User: The target is a PepSY-like domain-containing protein from Runella sp., and the chain shown may be just one domain of it. I have its sequence and a 77-residue minibinder as the starting design.
Target: MKKYLLPAVLILLNLQSCKQKVSYDHLPQGVKTNFAAHVTDAKEVTWEKNLDYYFAYFTMNGEQGMAVFYRADGNWLETDQALSINDLTAEQRKMLMRYKSADIKKMTEVKKNDNTDEIKVKIAQ
Starting binder: DKFEIWIIISSDTMIVEVKTPDGEEYKVEVDFIPEPPGETTYTITDGGFTLTIEVEKDDNGDYTVYFDFEPLDEDDD

Co-folded model of the target and the binder:
Amino acid sequence: MKKYLLPAVLILLNLQSCKQKVSYDHLPQGVKTNFAAHVTDAKEVTWEKNLDYYFAYFTMNGEQGMAVFYRADGNWLETDQALSINDLTAEQRKMLMRYKSADIKKMTEVKKNDNTDEIKVKIAQ
Amino acid sequence: DKFEIWIIISSDTMIVEVKTPDGEEYKVEVDFIPEPPGETTYTITDGGFTLTIEVEKDDNGDYTVYFDFEPLDEDDD
Repeated sequence: MKKYLLPAVLILLNLQSCKQKVSYDHLPQGVKTNFAAHVTDAKEVTWEKNLDYYFAYFTMNGEQGMAVFYRADGNWLETDQALSINDLTAEQRKMLMRYKSADIKKMTEVKKNDNTDEIKVKIAQ
Repeated sequence: DKFEIWIIISSDTMIVEVKTPDGEEYKVEVDFIPEPPGETTYTITDGGFTLTIEVEKDDNGDYTVYFDFEPLDEDDD
């Protein structure tokens, strides 16, 4: 019986790549439009790019966020948003109560262009 | 020198990822849609640790997930 299969999931936020800073004025219009459509109330927005993607880094609701757009067509791929405990639904809190609050180091909501949402949680140790 | 444990929760699955101090990664996908009320247990013993995940589904359809992670030492009890 197969107990595990790892889909090719892009849920790791620690991707390092050769990224270049990009000014807002040099972004394709599609990226600007899709950013406005998917990320509201963002503050202190900065931009980077690599060969495949544009990345927006911002602050929203006092927490750090990042959004990713395809360079080829400007379409939105995903948004990662740091969460506080107050941003969880009651069901999500119930699932996490097994891990004493002192063990949780980082929480991130990931919204993807396939309409799935994920919560990524780093546990101490 | 430290293990990192990440839990990725979506609407119908949970992925547990363990990264060893040596940089090896281990992943377990847990489906939240088991058959009628009961429990399913997943265990990994590899890479110098034991990870046990237990998923219970009650009669109301609510899930409870338990984690037990133990780094292995040769002489532990």
Which part of the target does the binder sit on?

Expert: Two neighbouring patches. The first is the target strand from D117 to I123, which alternates between charged and greasy residues. The binder's first strand, E4 to I9, lies along it: the backbones of I5, I7 and I9 hydrogen-bond with those of the target's I123, V121 and I119. The second patch runs from K94 to K100 and offers positive charge at K94, R98 and K100, plus M95 and Y99. The binder's sixth strand, around D62 to F67, faces it, and F32 from a loop touches M95. Both the structures and the outcomes we discuss are computed; nothing here has been measured in a lab.

User: Then take the loop just after the binder's first strand. Is S10H harmful or helpful?

Expert: Neither, apparently: predicted binding is about level with the starting design, which stays as the template. S10 only grazes the target's D117 and E118. H10 hydrogen-bonds to E118 and rests against it, and over on the sixth strand T64 and V65 pick up contacts with K100. A polar ring is a reasonable partner for an acid, but at this edge the extra contact seems to add little.

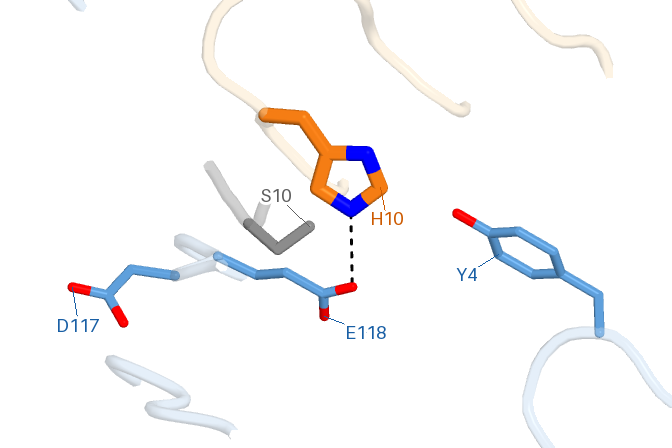
Close-up of S10H, with the old side chain in gray, the new one in orange and the target's Y4, D117 and E118 in blue. These views use one predicted model apiece and draw its polar contacts as dashes; the text follows the consensus of the predictions, so the two can differ.

User: Next, the sixth strand. Can you tell me whether the F67T variant is better, worse or the same as the template for binding the target?

Expert: Better, by the prediction, so T67 is carried forward and becomes part of the template. F67 lies against the target's Y99, while T67 makes only light contact with I123. On paper that is a loss of contact, so the local picture doesn't explain the gain. The whole binder also shifts its pose, and the benefit may come from there.

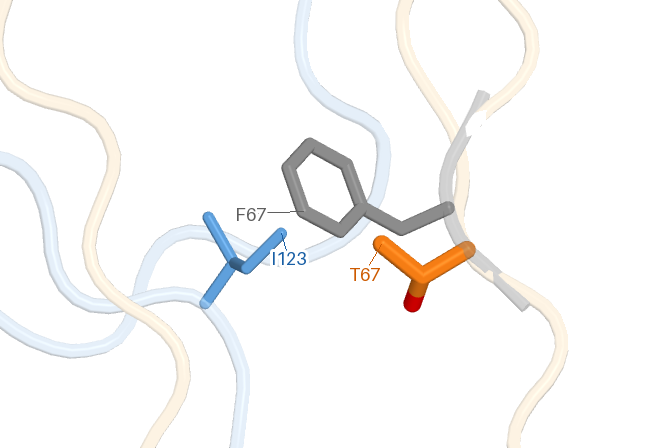
Close-up of F67T, with the old binder laid onto the new pose and the target's I123 drawn.

User: With T67 in place, say whether Y63F raises binding.

Expert: It doesn't; the models expect it to lower binding, and Y63 stays. In the template, Y63 hydrogen-bonds through its backbone to the backbone of the target's R98. The F63 variant has no reliably predicted placement, so its contacts can't be read. The swap removes only a hydroxyl, which that backbone bond doesn't use, so the known contacts leave the loss unexplained.

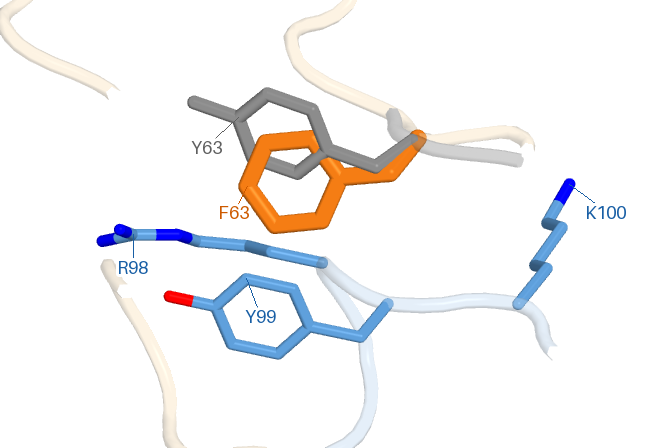
Close-up of Y63F, with the variant laid onto the earlier design's pose and the target's R98, Y99 and K100 drawn.

User: This round has two swaps, D22E in a loop and V65F on the sixth strand. Is D22E/V65F harmful or helpful?

Expert: Harmful, apparently, and by a large predicted margin; the template is unchanged. D22 has no lasting contact with the target, and glutamate keeps its charge. V65 pairs backbone to backbone with the target's K100. The bulkier phenylalanine there may be the harder one to accommodate, but the two swaps were never separated, and the variant's pose is too uncertain to settle it.

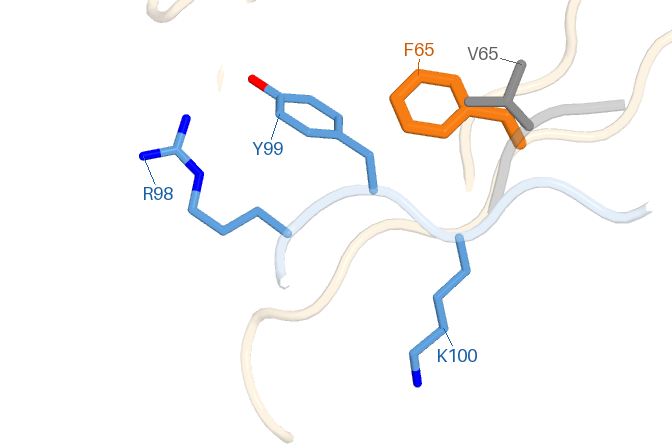
Close-up of V65F from the D22E/V65F variant, laid onto the earlier design's pose, with the target's R98, Y99 and K100 drawn.

User: Back to the first strand. Is the I5Y variant better, worse or the same as the template?

Expert: Much worse, according to the prediction, so I5 remains. I5 does two jobs at the target's I123: its backbone hydrogen-bonds there, and its side chain rests against that greasy residue. With Y5, the model no longer places the binder with confidence. A likely reason is that tyrosine is larger and carries a polar hydroxyl, a poor match for a spot filled by a compact, greasy side chain.

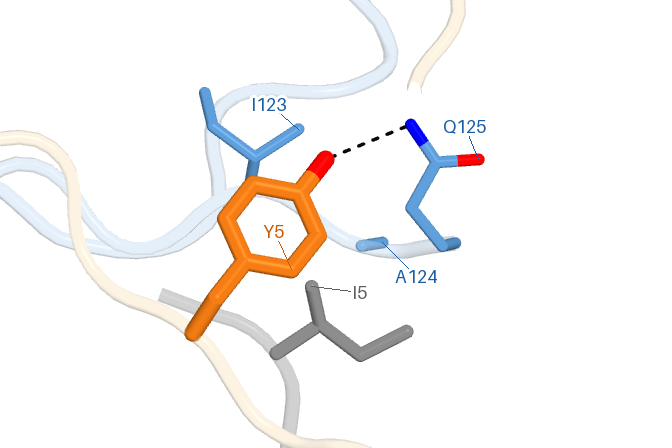
Close-up of I5Y, with the target's I123, A124 and Q125 drawn.

User: Two residues along the same strand, say whether I7V raises binding.

Expert: It doesn't; predicted binding is flat, and the template keeps I7. Both residues hold the backbone pairing with the target's V121, and V7 also touches Y99. Valine is only slightly smaller than isoleucine, and just as greasy, which probably explains why so little changes.

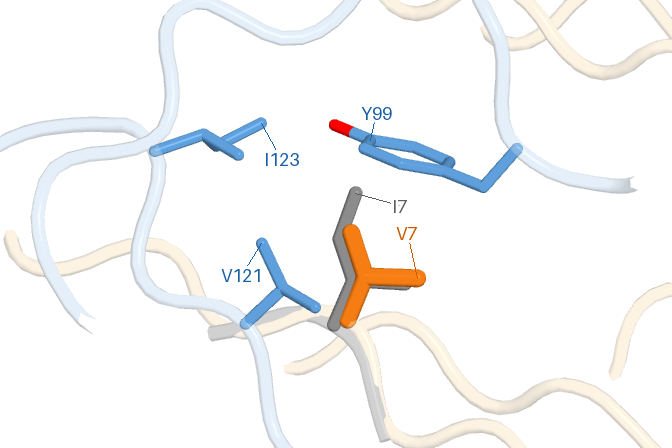
Close-up of I7V, with the target's Y99, V121 and I123 drawn.

User: Another pair: Y26M on the third strand and D62L at the start of the sixth. Is Y26M/D62L harmful or helpful?

Expert: Harmful, apparently; the computed ranking drops, and neither swap is kept. In the current template neither Y26 nor D62 holds a steady contact with the target, though in the starting design D62 forms a salt bridge with K94. Leucine gives up that negative charge in a positively charged neighbourhood, which could hurt. Still, the pair was tried together and its pose is unreliable, so the blame can't be assigned.

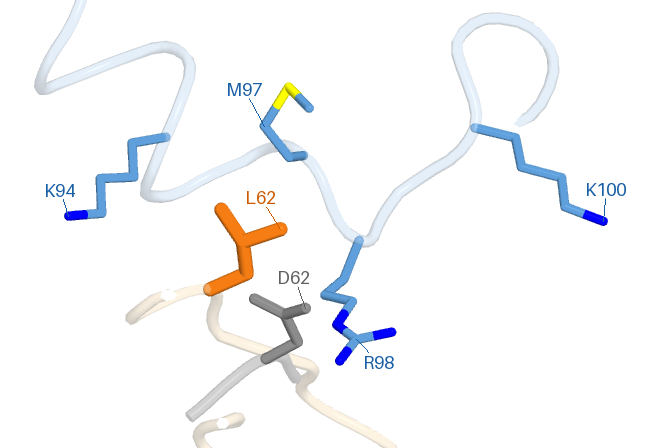
Close-up of D62L from the Y26M/D62L variant, with the target's K94, M97, R98 and K100 drawn.

User: Now two neighbours on the first strand change at once. Is I7D/I8Y better, worse or the same as the template?

Expert: Far worse, in the models' estimate, and the template stands. I7 pairs through its backbone with the target's V121, and I8 lies against E118 and K120. Neither new residue gets a trustworthy position. Aspartate puts a charge where the neighbours include V121 and I123, both greasy, and that is a plausible source of trouble. How much I8Y adds can't be told from this round.

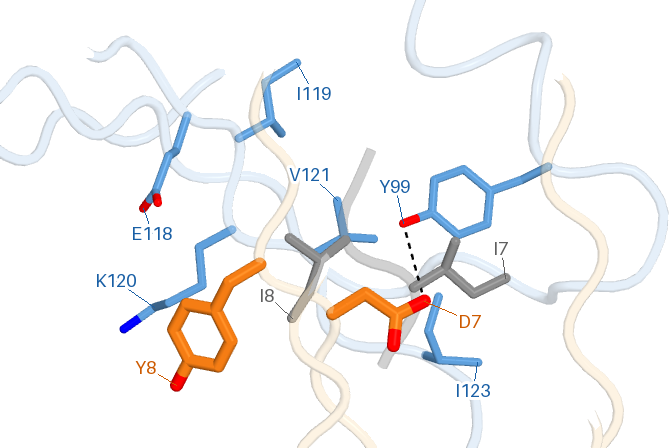
Close-up of I7D/I8Y, with the target's Y99, E118, I119, K120, V121 and I123 drawn.

User: Moving to the loop ahead of that strand, say whether F3W raises binding.

Expert: It doesn't; it is predicted to lower it, so F3 stays in the template. F3 has only a glancing contact with the target's Q125, and W3 can't be placed with confidence. Tryptophan is also a large aromatic, so the change in character is modest, and the contacts give no clear reason for the drop.

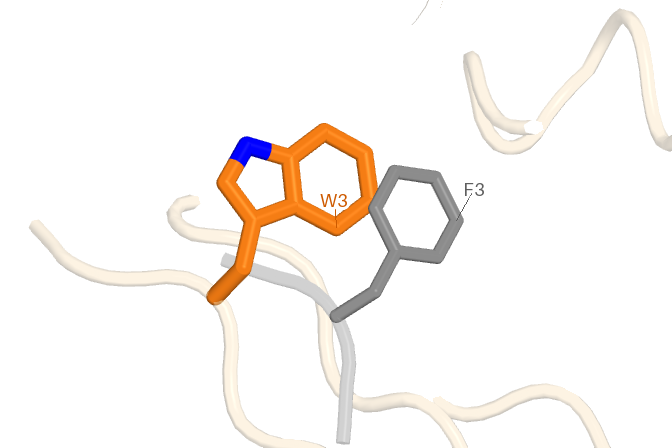
Close-up of F3W, where no target residue is close enough to be drawn.

User: At the far end of the first strand, is I9V harmful or helpful?

Expert: Harmful, apparently, as far as the prediction goes, and I9 is retained. The backbone pairing with the target's I119 survives the swap, and V9 still touches M95. Since the contacts look sound, they don't account for the loss directly. Valine's shorter side chain may simply fill less of the greasy space near M95.

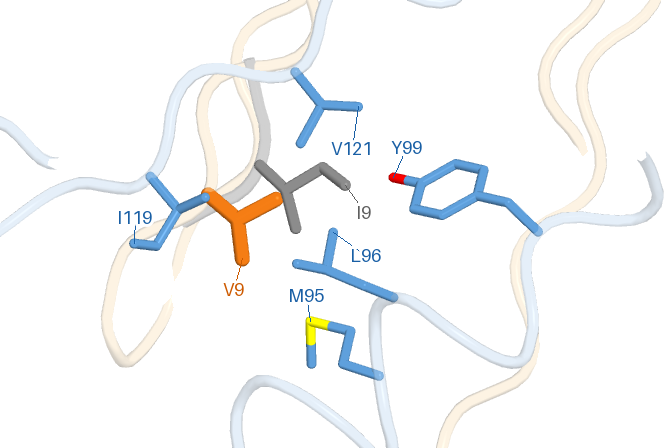
Close-up of I9V, with the target's M95, L96, Y99, I119 and V121 drawn.

User: Position 3 again, this time with a charge. Is F3R better, worse or the same as the template?

Expert: Worse, on the predicted ranking; F3 holds its place. The starting point is the same light touch on the target's Q125, and R3 has no dependable pose. Arginine swaps an aromatic ring for a long, charged chain, but with so little contact to begin with, the model doesn't show why that costs binding.

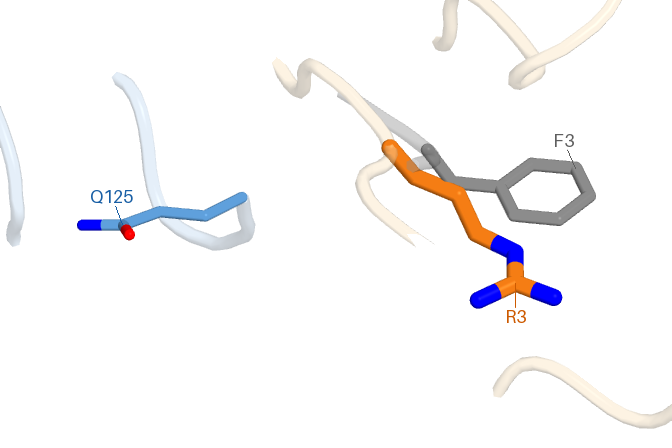
Close-up of F3R, with the variant laid onto the earlier design's pose and the target's Q125 drawn.

User: And a neutral polar residue in the same place? Say whether F3Q raises binding.

Expert: It doesn't; the models have it lowering binding, and the template doesn't move. Glutamine could in principle hydrogen-bond with the target's Q125, yet no such bond can be claimed, because Q3 isn't placed reliably. As with the other swaps tried here so far, the contacts leave the result open.

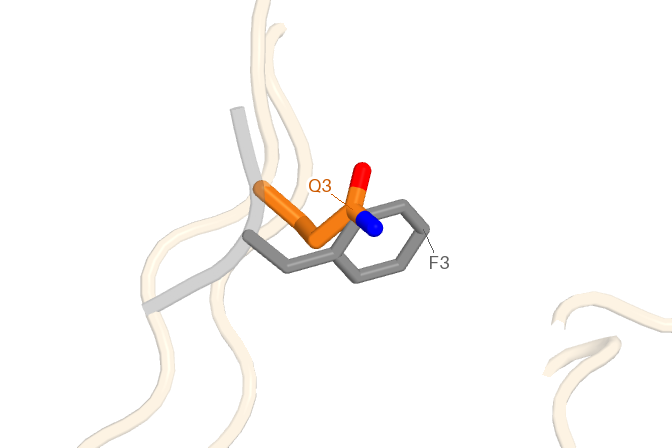
Close-up of F3Q, with the variant laid onto the earlier design's pose and no target residue close enough to be drawn.

User: Here is a subtle one in the middle of the first strand. Is I8L harmful or helpful?

Expert: Harmful, apparently, and the predicted drop is large, so I8 stays. I8 lies against the target's E118 and K120, while L8 loses any confident placement. Leucine matches isoleucine in size and greasiness, so what differs is where the side chain branches. Isoleucine branches next to the backbone, which generally suits a strand, and that may be what matters here.

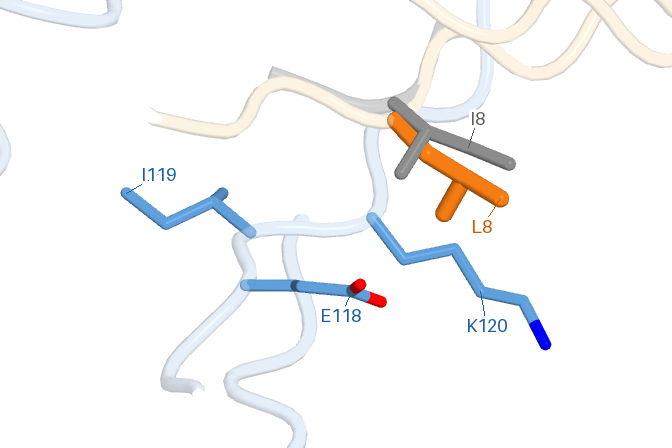
Close-up of I8L, with the target's E118, I119 and K120 drawn.

User: On the sixth strand, is the T64S variant better, worse or the same as the template?

Expert: Better, and by a wide margin in the predictions. S64 joins T67 in the template. T64 only brushes the target's K100, whereas S64 sits against M95. The pose shifts as well, and other binder residues gain partners: F32 meets M95, E54 forms a salt bridge with R98, and D62 rests against K94. The gain probably owes more to this resettling, which brings acids to basic residues, than to the serine itself.

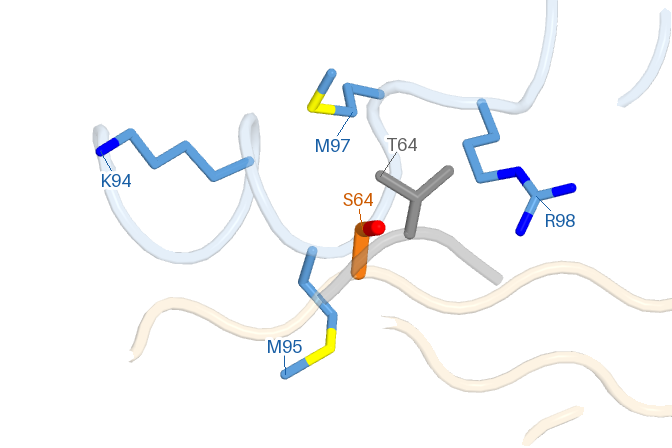
Close-up of T64S, with the old binder laid onto the new pose and the target's K94, M95, M97 and R98 drawn.

User: From that S64/T67 template, say whether Y66L raises binding.

Expert: It doesn't; binding is predicted to be flat, and Y66 stays. Tyrosine and leucine both lie against the target's R98 and Y99. The variant also shows E56 in a salt bridge with R98 and S64 touching R98, without a better ranking. It seems a sizeable, largely greasy side chain is enough here, aromatic or not.

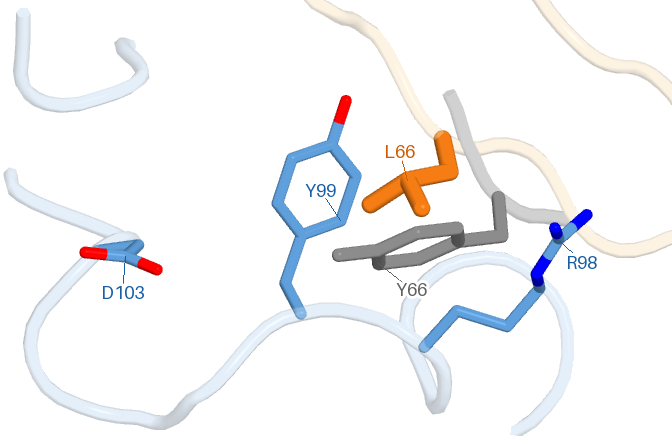
Close-up of Y66L, with the target's R98, Y99 and D103 drawn.

User: Two more together: I9M on the first strand and E29V on the third. Is I9M/E29V harmful or helpful?

Expert: Neither, apparently; the computed ranking is about even, and the template is kept. M9 preserves the backbone pairing with the target's I119 and the contact with M95, and its side chain also reaches L96 and I119. Position 29 has no steady contact with the target before or after. Methionine is long and greasy, so it plausibly stands in for isoleucine, though the extra reach brings no visible gain.

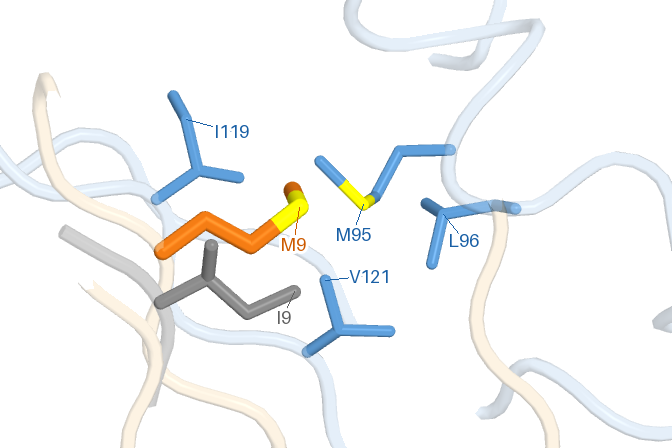
Close-up of I9M from the I9M/E29V variant, with the target's M95, L96, I119 and V121 drawn.

User: What about K27E on the third strand with D46E on the fourth? Is K27E/D46E better, worse or the same as the template?

Expert: About the same, the models suggest, so neither swap is adopted. None of these side chains, old or new, keeps a steady contact with the target. K27E reverses a charge and D46E merely lengthens an acid, but away from the interface both probably have little to act on.

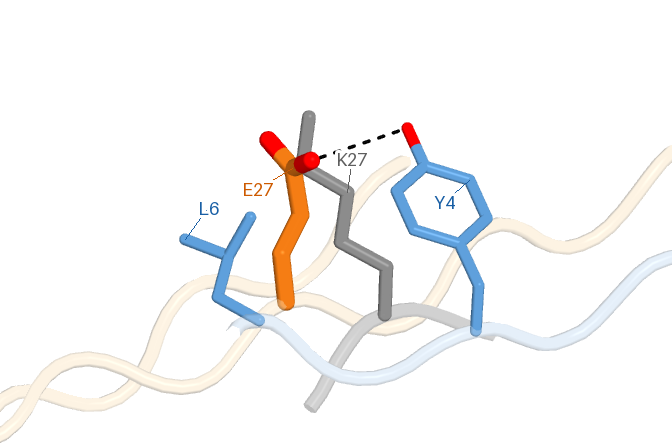
Close-up of K27E from the K27E/D46E variant, with the target's Y4 and L6 drawn.

User: Two familiar swaps now come as a pair on the S64/T67 template. Say whether F3W/I7V raises binding.

Expert: It does, by prediction, and both W3 and V7 are carried forward. W3 touches the target's Q125 as lightly as F3 did. V7 keeps its backbone pairing with V121 and its contact with I123, but loses the one I7 had with Y99. Nothing in those contacts explains the improvement. On the earlier template F3W alone ranked worse and I7V alone about even, so the benefit may depend on the newer pose or on the pairing, and neither swap can claim it.

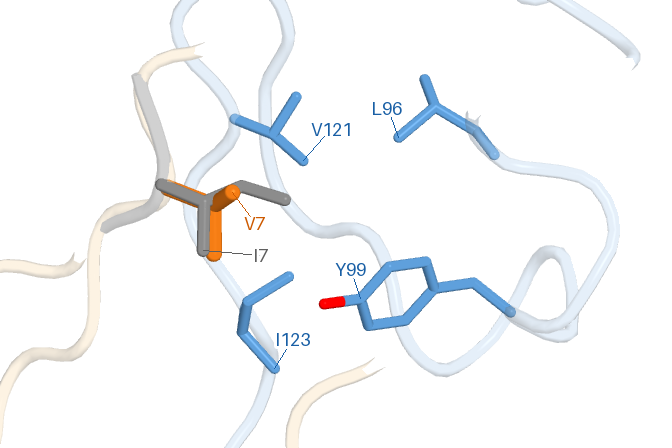
Close-up of I7V from the F3W/I7V variant, with the target's L96, Y99, V121 and I123 drawn.

User: With W3, V7, S64 and T67 all in the template, is S10R/Y66L harmful or helpful?

Expert: Neither, apparently; predicted binding is level, and the template stays put. R10 forms a salt bridge with the target's E118, but it also comes near K112, another positive charge, and that repulsion may cancel the benefit. L66 keeps the contacts with R98 and Y99 that Y66 makes, and I9 gains a touch on L96.

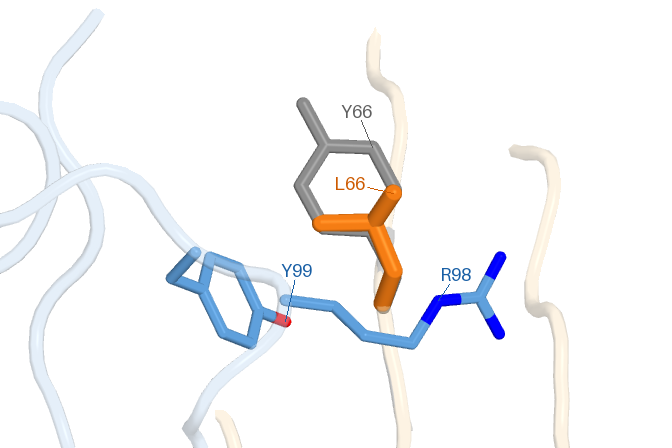
Close-up of Y66L from the S10R/Y66L variant, with the target's R98 and Y99 drawn.

User: So which design comes out on top overall?

Expert: The one carrying F3W, I7V, T64S and F67T, which is predicted to bind far better than the starting design.
Final binder: DKWEIWVIISSDTMIVEVKTPDGEEYKVEVDFIPEPPGETTYTITDGGFTLTIEVEKDDNGDYSVYTDFEPLDEDDD

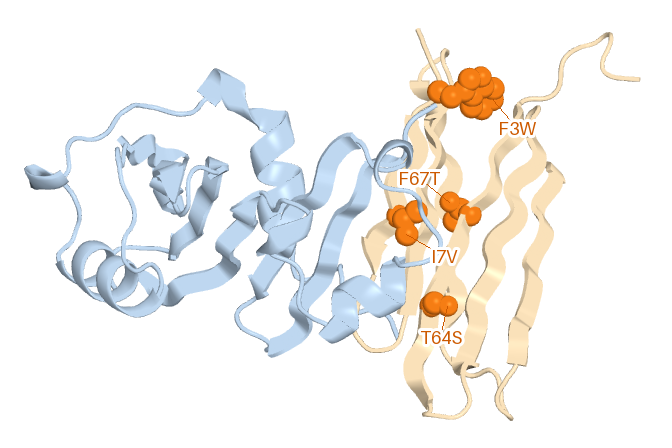
The whole final complex, with the target in pale blue, the binder in pale orange and the side chains that differ from the start shown as orange spheres.

User: What does this target want from a binder, then?

Expert: The predictions favor a first strand that pairs with the target's 119 to 123 stretch and carries compact, greasy side chains. Position 5 wants isoleucine over tyrosine. Position 7 accepts isoleucine or valine, while aspartate appears only in a pair that fares very badly. Position 8 is strict: even leucine is predicted to cost a lot. Position 9, beside M95, does well with isoleucine and seems to tolerate methionine, but valine ranks lower.

The second patch favors acids near its basic residues. In the final model E39 and E54 form salt bridges with R98, D58 does so with K94, and D62 lies close to K94. Replacing D62 with leucine coincides with a loss, though only alongside Y26M. On the sixth strand, serine at 64 and threonine at 67 are favored; T67 hydrogen-bonds to Y99 in the final model, and both swaps came with a shift in pose. Position 63 prefers tyrosine to phenylalanine, position 66 takes tyrosine or leucine, and a bulky residue at 65 looks risky, with the doubt that V65F was tried only with D22E.

Position 3 depends on context: tryptophan ranks worse alone on the earlier template, yet belongs to the winning pair later. Extra polar contacts from position 10 to E118 bring no predicted gain. Overall, the things to avoid are charge or added bulk along the first strand, and the assumption that more contacts must mean better binding.